# Edits to a minibinder against a sigma-70 family RNA polymerase sigma factor

The target was a sigma-70 family RNA polymerase sigma factor.

Target sequence: MASVTEEPEAGVDSLPIDVELISGITDDVLKMELSTSTREDIDFKTTRGIGFLRLLLAEELGANDDDDVMDLFHQAYKLLDLTSRPGRQTPSFTAFFFMREVANLTRRLMWVYVERNGGALQ

Starting binder sequence: SKVVLLTLNVTDKNGKEYEVNLEVIDGRIAQIAVIDKKTNETLKRGRDKNGNYVTDDQVLALIEKAGLTPEEAKEILALIKAAIKAAQ

In silico complex, binder last:
């Protein structure tokens, strides 16, 4: 029974982050090779990675109480700044490494999420 | 301008594998990055702050900051130059 949320419930969080999906997608990105990647695929993976990043940033990760997490949030907000986003005139090299930065930061926030949401490190 | 994307796979004296990625414009290095092949971590990435091409000294410094020795950096720079020449 997926929770079909009609109204915000007091104290009810959003659906759990799909850690396996995020981990798989970001791992695939980080294994991509520059010289054989198309710009179209780079841009697609970047857009998808930004979506994951936003999902993780919306979660309670304790940034106000943890300087390392706060630093990750600051890095994420810099990547999400529209002036940082690759455009049509951005070189493919730059777009490729931006894609990787999004993936890496997403993974780091994902690990924070896992640690805070039940000690899945076990 | 002719843009070429090059990837070199290199191994240090301890057997650790790296991927050196280059954006080459008109035979000159515009951007460089070094990736740890085992972890897929981007160890260092660089370009000239003023939009100029990356100099040999800048390449050497970046490779050393990525964790390689000065001797290894010199060898890799030579491989880079050979790869650029072959791609002309």
């Amino acid at each position: 029974m997926a929770s079909v949320t009609e109204e915000p419930e007091a104290g009810v969080d959003s659906l759990p982050i799909d850690v396996e999906l995020i981990s798989g997608i970001t791992d695939d990105v980080l294994k991509m090779e520059l010289s054989t990647s198309t710009r179209e695929d780079i841009d697609f993976k970047t857009t998808r990675g930004i979506g994951f990043l936003r999902l993780l940033l919306a979660e309670e990760l304790g940034a106000n109480d943890d300087d390392d997490v706060m630093d990750l949030f600051h890095q994420a907000y810099k990547l999400l700044d529209l002036t940082s986003r690759p455009g049509r005139q951005t070189p493919s090299f730059t777009a490729f490494f931006f894609m990787r930065e999004v993936a890496n930061l997403t993974r780091r926030l994902m690990w924070v999420y896992v640690e805070r949401n039940g000690g899945a490190l076990q | 301008s002719k843009v070429v994307l090059l990837t070199l796979n290199v191994t240090d004296k301890n057997g650790k594998e790296y991927e050196v990625n280059l954006e080459v414009i008109d035979g000159r290095i515009a951007q460089i990055a070094v990736i740890d092949k085992k972890t897929n971590e981007t160890l260092k990435r660089g370009r000239d702050k003023n939009g100029n091409y990356v100099t040999d000294d800048q390449v050497l410094a970046l490779i050393e900051k990525a964790g390689l020795t000065p001797e290894e950096a010199k060898e890799i720079l030579a491989l880079i130059k050979a790869a650029i020449k072959a791609a002309q």

All structures and binding effects described here came from computational prediction, and none was measured.

## Step 1: p.Asn21Phe

The edit p.Asn21Phe, in strand 2 of the starting binder, sharply decreased predicted affinity. Asn21 had rested against target Leu34 and Phe97, whereas the variant could not be placed reliably on the target. Although those neighbours are hydrophobic, the space beside them may have been too tight for a ring.

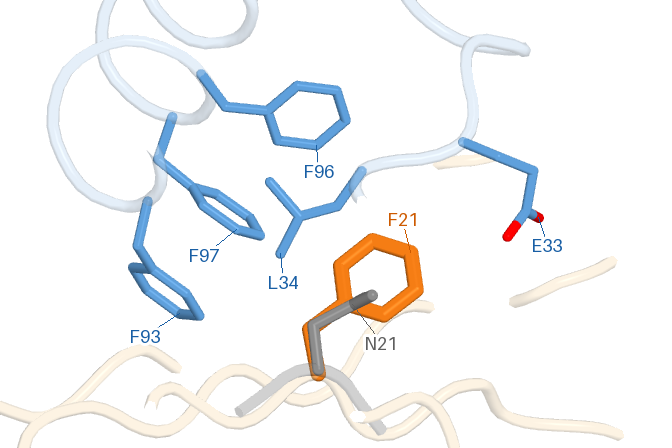
Close-up of p.Asn21Phe, with the old side chain in gray, the new one in orange and target residues, including Leu34 and Phe97, in blue. Only one of the repeated predictions is pictured each time, with dashes for its possible hydrogen bonds; the text goes by what most predictions agree on, which may be fewer bonds.

## Step 2: p.Gln31Asn

In binder strand 3, p.Gln31Asn had a strongly negative predicted effect. Gln31 had packed against target Phe93 and hydrogen-bonded to Thr94, while Asn31 kept only the packing. Shorter by one methylene, the side chain probably could no longer bring its amide to Thr94.

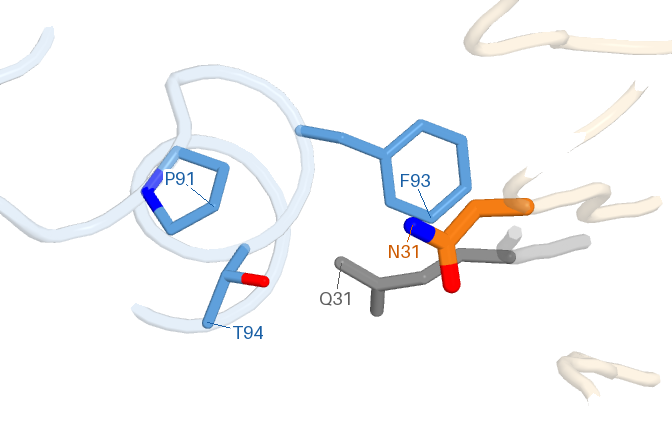
The p.Gln31Asn edit with target Pro91, Phe93 and Thr94.

## Step 3: p.Asn21Arg

With p.Asn21Arg, the binder was far less likely to bind, by the model. No dependable binding mode remained once arginine replaced the small amide beside target Leu34 and Phe97. A long cationic side chain was plausibly hard to accommodate there.

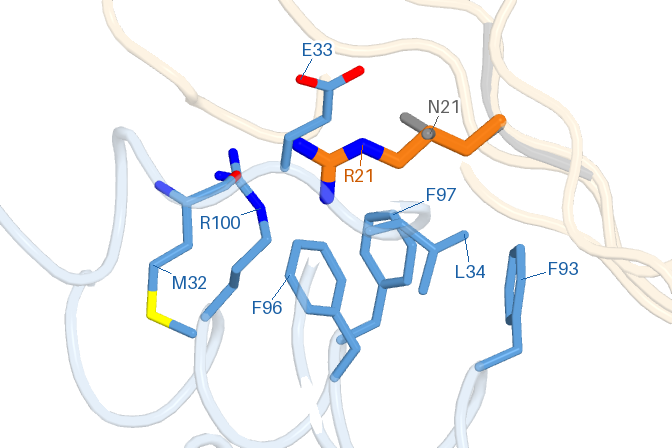
The p.Asn21Arg variant laid onto the earlier pose, with target residues including Leu34, Phe97 and Arg100.

## Step 4: p.Asn21Trp

The p.Asn21Trp variant was far inferior to the starting design by the score. Its position on the target was uncertain, leaving no contacts to compare with those of Asn21 at target Leu34 and Phe97. As with phenylalanine and arginine, excess bulk was a likely cause.

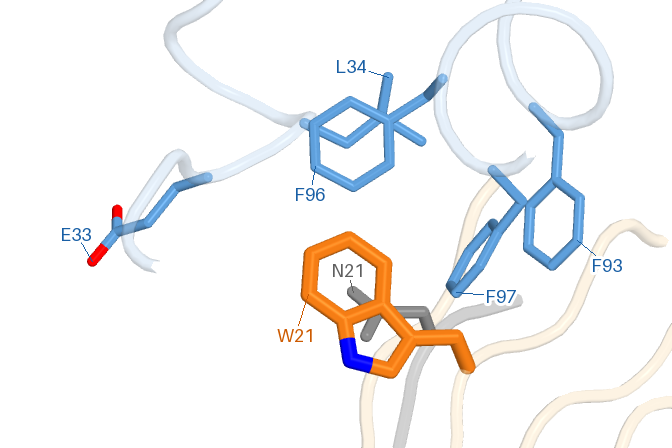
The p.Asn21Trp edit with target Leu34, Phe93, Phe96 and Phe97.

## Step 5: p.Glu23Tyr, p.Gln31Trp and p.Ala33Ile

Combining p.Glu23Tyr in strand 2 with p.Gln31Trp and p.Ala33Ile in strand 3 was expected to reduce affinity greatly. Binder Glu23 had contacted target Phe93, Gln31 had met Phe93 and Thr94, and Ala33 had lain against Phe97. The variant gave no convincing complex. Enlarging all three side chains may have crowded this aromatic patch, although their effects could not be separated.

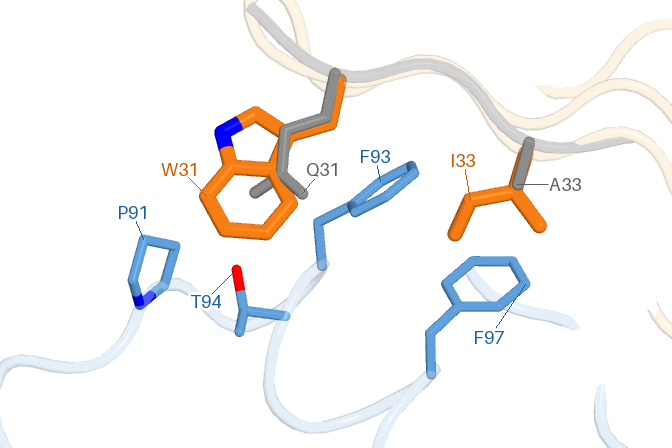
The p.Gln31Trp and p.Ala33Ile edits laid onto the earlier pose, with target Phe93, Thr94 and Phe97.

## Step 6: p.Glu23Lys, p.Asn40Val and p.Arg47Trp

Predicted affinity decreased steeply with p.Glu23Lys, p.Asn40Val and p.Arg47Trp. Binder Glu23 had leaned on target Phe93, and loop residue Arg47 had only grazed target Thr94. Asn40, in strand 4, had touched target Leu30 and formed a backbone hydrogen bond with Arg100. The variant had no reliable placement, so the loss could not be assigned to any one edit.

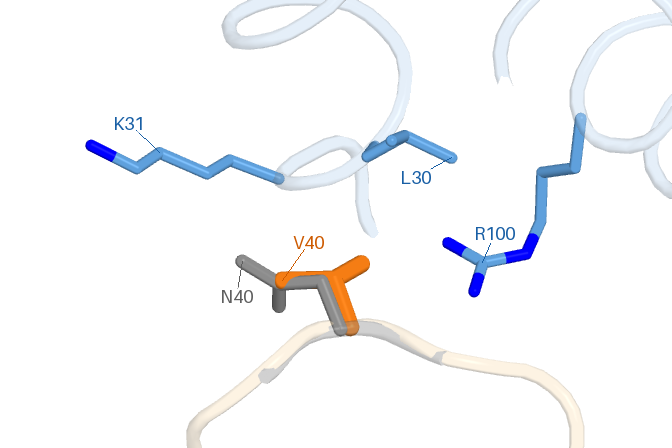
The p.Asn40Val edit laid onto the earlier pose, with target Leu30, Lys31 and Arg100.

## Step 7: p.Leu5Tyr, p.Leu22Gly and p.Glu23Arg

Together, p.Leu5Tyr in strand 1 and p.Leu22Gly and p.Glu23Arg in strand 2 had a large negative predicted effect. Binder Leu5 had packed against target Leu34 and Glu23 against Phe93, with Leu22 brushing both. The new complex was poorly defined. Glycine tends to destabilize strands, but the added hydroxyl or the charge reversal could also have been responsible.

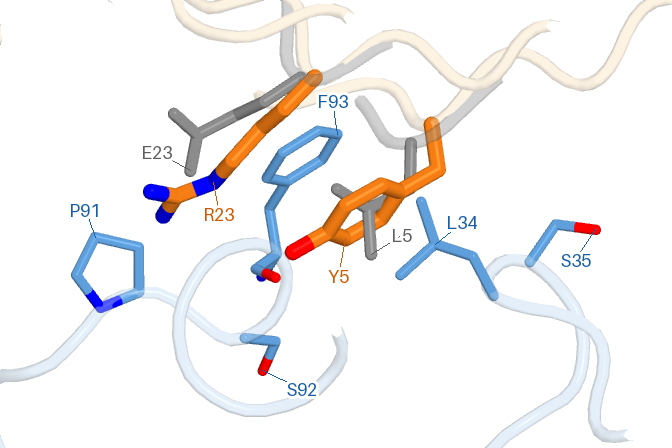
The p.Leu5Tyr and p.Glu23Arg edits laid onto the earlier pose, with target Leu34, Ser35 and Phe93.

## Step 8: p.Gln31Tyr

By the model, p.Gln31Tyr made binding much less likely. The glutamine's contacts with target Phe93 and Thr94 gave way to an uncertain arrangement. Since both a shorter amide and a larger ring fared badly, the site appeared to depend on glutamine's reach and hydrogen-bonding geometry.

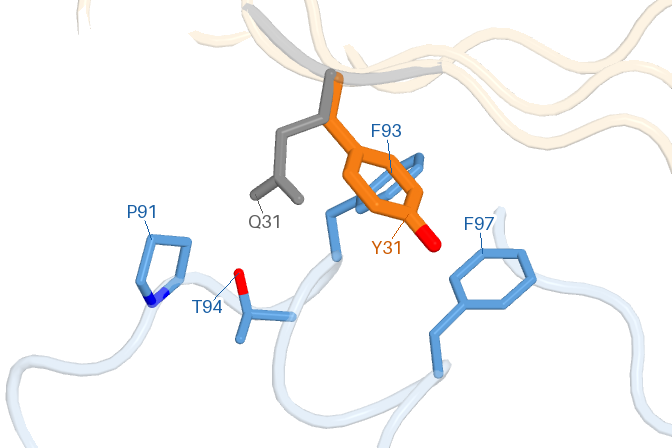
The p.Gln31Tyr variant laid onto the earlier pose, with target Phe93, Thr94 and Phe97.

## Step 9: p.Leu5Phe, p.Leu22Phe and p.Gln31Asn

A variant carrying p.Leu5Phe, p.Leu22Phe and p.Gln31Asn was markedly inferior by the score. Both binder leucines had been near target Leu34, and Gln31 had bonded to target Thr94, but no trustworthy complex emerged after the change. Because p.Gln31Asn was damaging alone, the result said little about the phenylalanines.

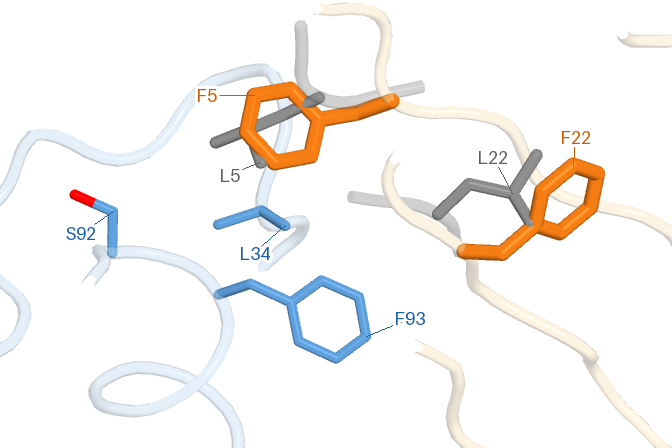
The p.Leu5Phe and p.Leu22Phe edits with target Leu34, Ser92 and Phe93.

## Step 10: p.Glu23Gln

On its own, p.Glu23Gln was expected to reduce affinity severely. Glu23 had lain against target Phe93, and the variant found no well-defined position. Glutamine keeps nearly the same shape, which suggested that the negative charge mattered, although the packing contact did not explain why.

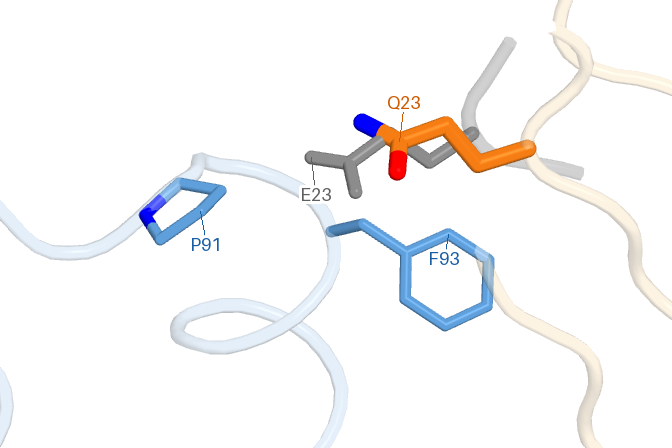
The p.Glu23Gln edit with target Pro91 and Phe93.

## Step 11: p.Asn40Asp

In strand 4, p.Asn40Asp left predicted affinity essentially unchanged. Aspartate preserved both the contact with target Leu30 and the backbone hydrogen bond with Arg100, neither of which evidently required the side-chain amide. The edit was not retained.

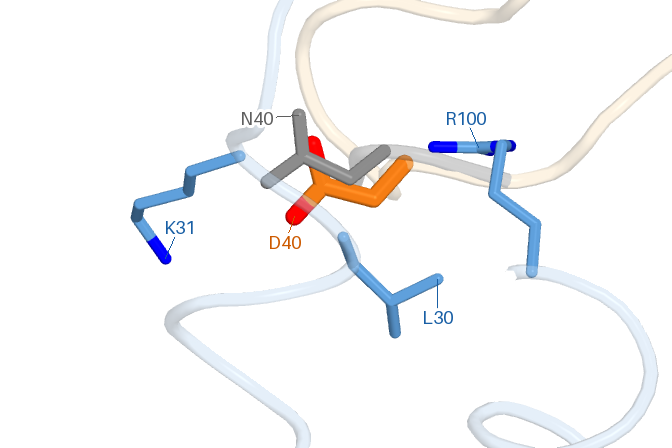
The p.Asn40Asp edit with target Leu30, Lys31 and Arg100.

## Step 12: p.Glu23Val

The predicted effect of p.Glu23Val was strongly negative. With valine replacing the glutamate beside target Phe93, the binder could not be positioned with confidence. Neither a neutral amide nor a small hydrophobic group had substituted for Glu23, consistent with a role for its carboxylate.

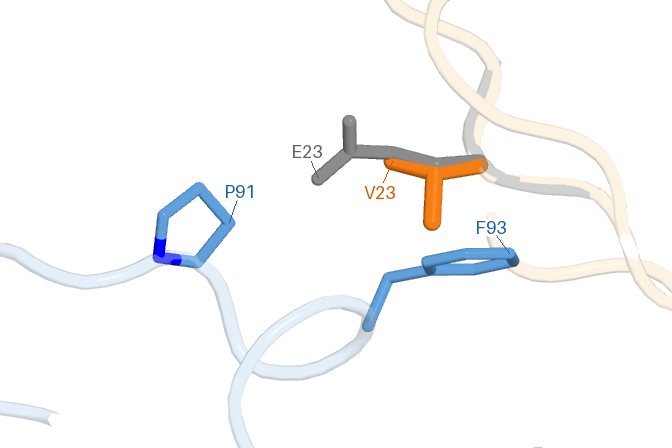
The p.Glu23Val variant laid onto the earlier pose, with target Pro91 and Phe93.

## Step 13: p.Asn40Glu

The p.Asn40Glu variant was comparable to the starting design by the score. Glu40 kept the contacts with target Leu30 and Arg100 and added salt bridges to Lys31 and Arg107, but also approached target Asp27. That repulsion, or the cost of desolvating the charges, may have offset the new pairs. The starting binder remained the best design so far.

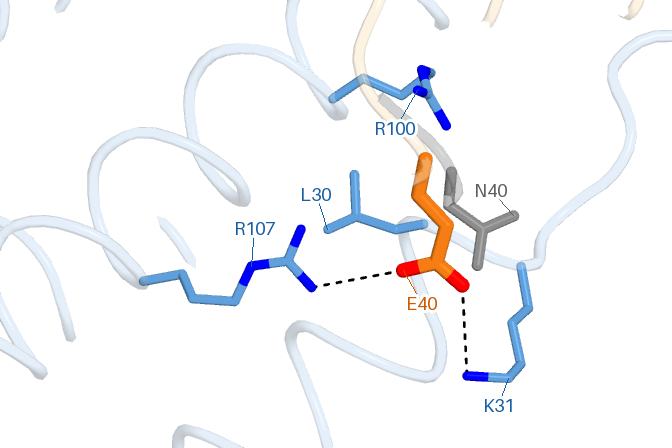
The p.Asn40Glu edit with target Leu30, Lys31, Arg100 and Arg107.

## Step 14: p.Thr7Ser

In strand 1, p.Thr7Ser increased predicted affinity. Thr7 had only skimmed the target loop of Glu33, Leu34 and Ser35, whereas Ser7 hydrogen-bonded to the Ser35 backbone. Removing the methyl group probably freed the hydroxyl to turn toward the loop. This variant became the best design so far.

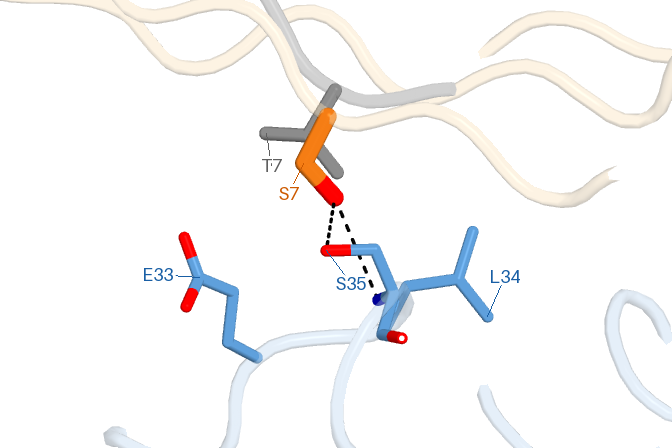
The p.Thr7Ser edit with target Glu33, Leu34 and Ser35.

## Step 15: p.Asn21Asp

Added to the Ser7 design, p.Asn21Asp was expected to enhance affinity. Asp21 sat against target Leu34 and Phe97 as asparagine had, and binder Ser7 gained a contact with target Glu33. Unlike the bulky replacements, aspartate preserved the original size, which probably let it fit, although the contacts showed no direct role for its charge. The edit was carried forward.

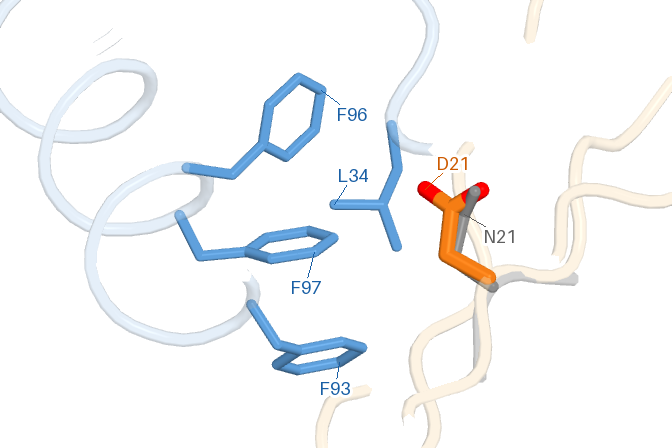
The p.Asn21Asp edit with target Leu34, Phe93, Phe96 and Phe97.

## Step 16: p.Glu19Thr, p.Asp21Ala and p.Gln31Asn

With p.Glu19Thr, p.Asp21Ala and p.Gln31Asn, the binder was far less likely to bind, by the model, than the best design so far. In strand 2, Thr19 removed a negative charge near target Glu33 but made no lasting contact, and Ala21 still met target Leu34 and Phe97. Asn31 touched target Phe93 without bonding to Thr94, while binder Ser7 lost its contacts with target Glu33 and Ser35. The missing hydrogen bonds plausibly outweighed any relief of repulsion, and the edits were discarded.

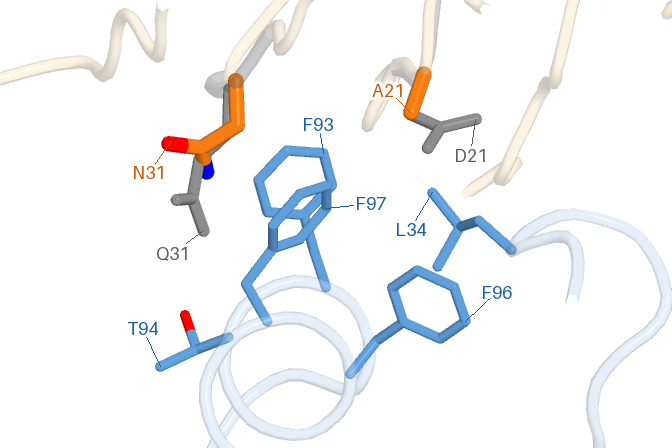
The p.Asp21Ala and p.Gln31Asn edits with target Leu34, Phe93, Thr94 and Phe97.

## Step 17: p.Asn9Lys, p.Arg45Ile and p.Gln58Lys

The combination of p.Asn9Lys in strand 1, p.Arg45Ile in strand 4 and p.Gln58Lys in helix 1 had a positive predicted effect. Asn9 had scarcely reached target Glu33, whereas the longer, cationic Lys9 formed a salt bridge with it. Ile45 gave up the arginine's contact with target Phe97, and position 58 had no persistent target contact before or after.

Elsewhere, binder Ala33 gained packing against target Phe93, as did binder Lys44 against Phe97. Binder Asn40 and Thr42 lost their hydrogen bonds to target Arg100, and binder Lys37 came close to that like charge. The salt bridge was a plausible contributor to the gain, but no variant isolated it. All three edits joined Ser7 and Asp21 in the best design so far.

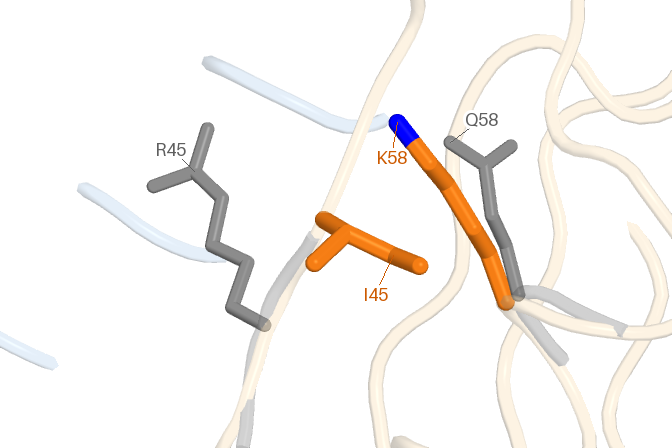
The p.Arg45Ile and p.Gln58Lys edits, with the old binder laid onto the new pose and no target residue near enough to be drawn.

## Step 18: p.Lys9Arg

Predicted affinity hardly changed with p.Lys9Arg. Arg9 made no consistent contact in place of the lysine's salt bridge to target Glu33. That particular bridge therefore seemed dispensable, although a positive charge in the vicinity may still have helped. Lys9 was kept.

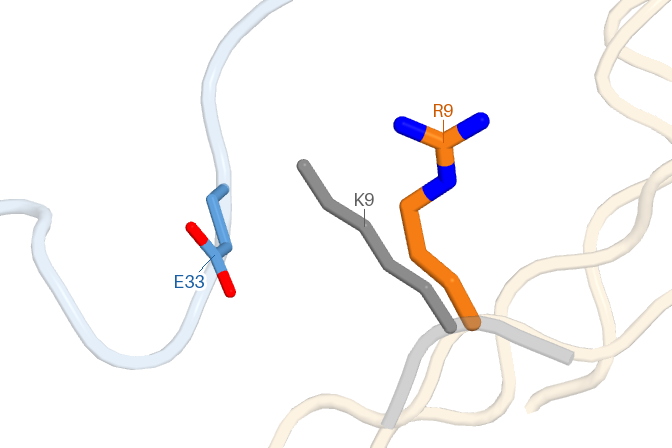
The p.Lys9Arg edit with target Glu33.

## The resulting design

The best design overall came from step 17 and carried p.Thr7Ser, p.Asn9Lys, p.Asn21Asp, p.Arg45Ile and p.Gln58Lys. It was far superior to the starting binder by the score, and its interface was predicted with confidence.

Final binder sequence: SKVVLLSLKVTDKNGKEYEVDLEVIDGRIAQIAVIDKKTNETLKIGRDKNGNYVTDDKVLALIEKAGLTPEEAKEILALIKAAIKAAQ

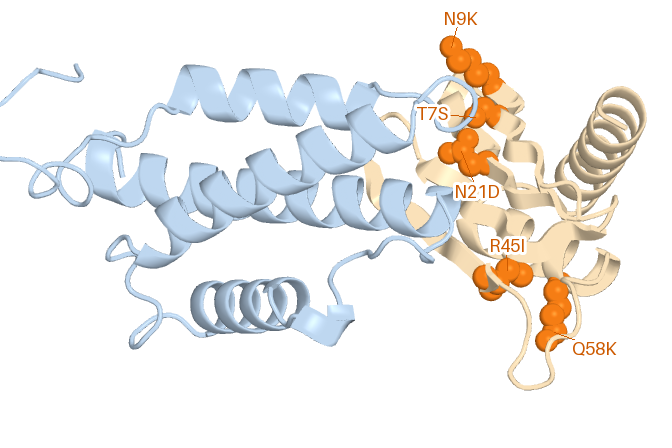
The whole final complex, with the target in pale blue, the binder in pale orange and side chains that differ from the start as orange spheres.

## What the predictions favored against this target

The predictions favored binder strands that presented mostly modest-sized side chains to target Leu34, Phe93 and Phe97. Binder Leu5, Asp21, Glu23, Gln31, Ala33, Ile35, Thr42 and Lys44 covered this hydrophobic patch. Position 21 did best with a short polar residue, with aspartate ahead of asparagine. Position 23 favored glutamate, and position 31 favored glutamine, apparently for its reach to target Thr94.

Along the target loop from Glu33 to Ser35, the preferred binder residue at position 7 was serine, with its small hydrogen-bonding side chain. Lysine and arginine served about equally at position 9, though their advantage over asparagine was not tested alone. Binder position 40 tolerated asparagine, aspartate or glutamate, and extra salt bridges there brought no predicted gain.

The predictions argued against large side chains at position 21, removing the carboxylate at position 23, and shortening or enlarging Gln31. Despite the target's aromatic surface, every variant that introduced an aromatic residue had much lower predicted affinity, which suggested that close fit and well-placed polar groups mattered more than added hydrophobic bulk.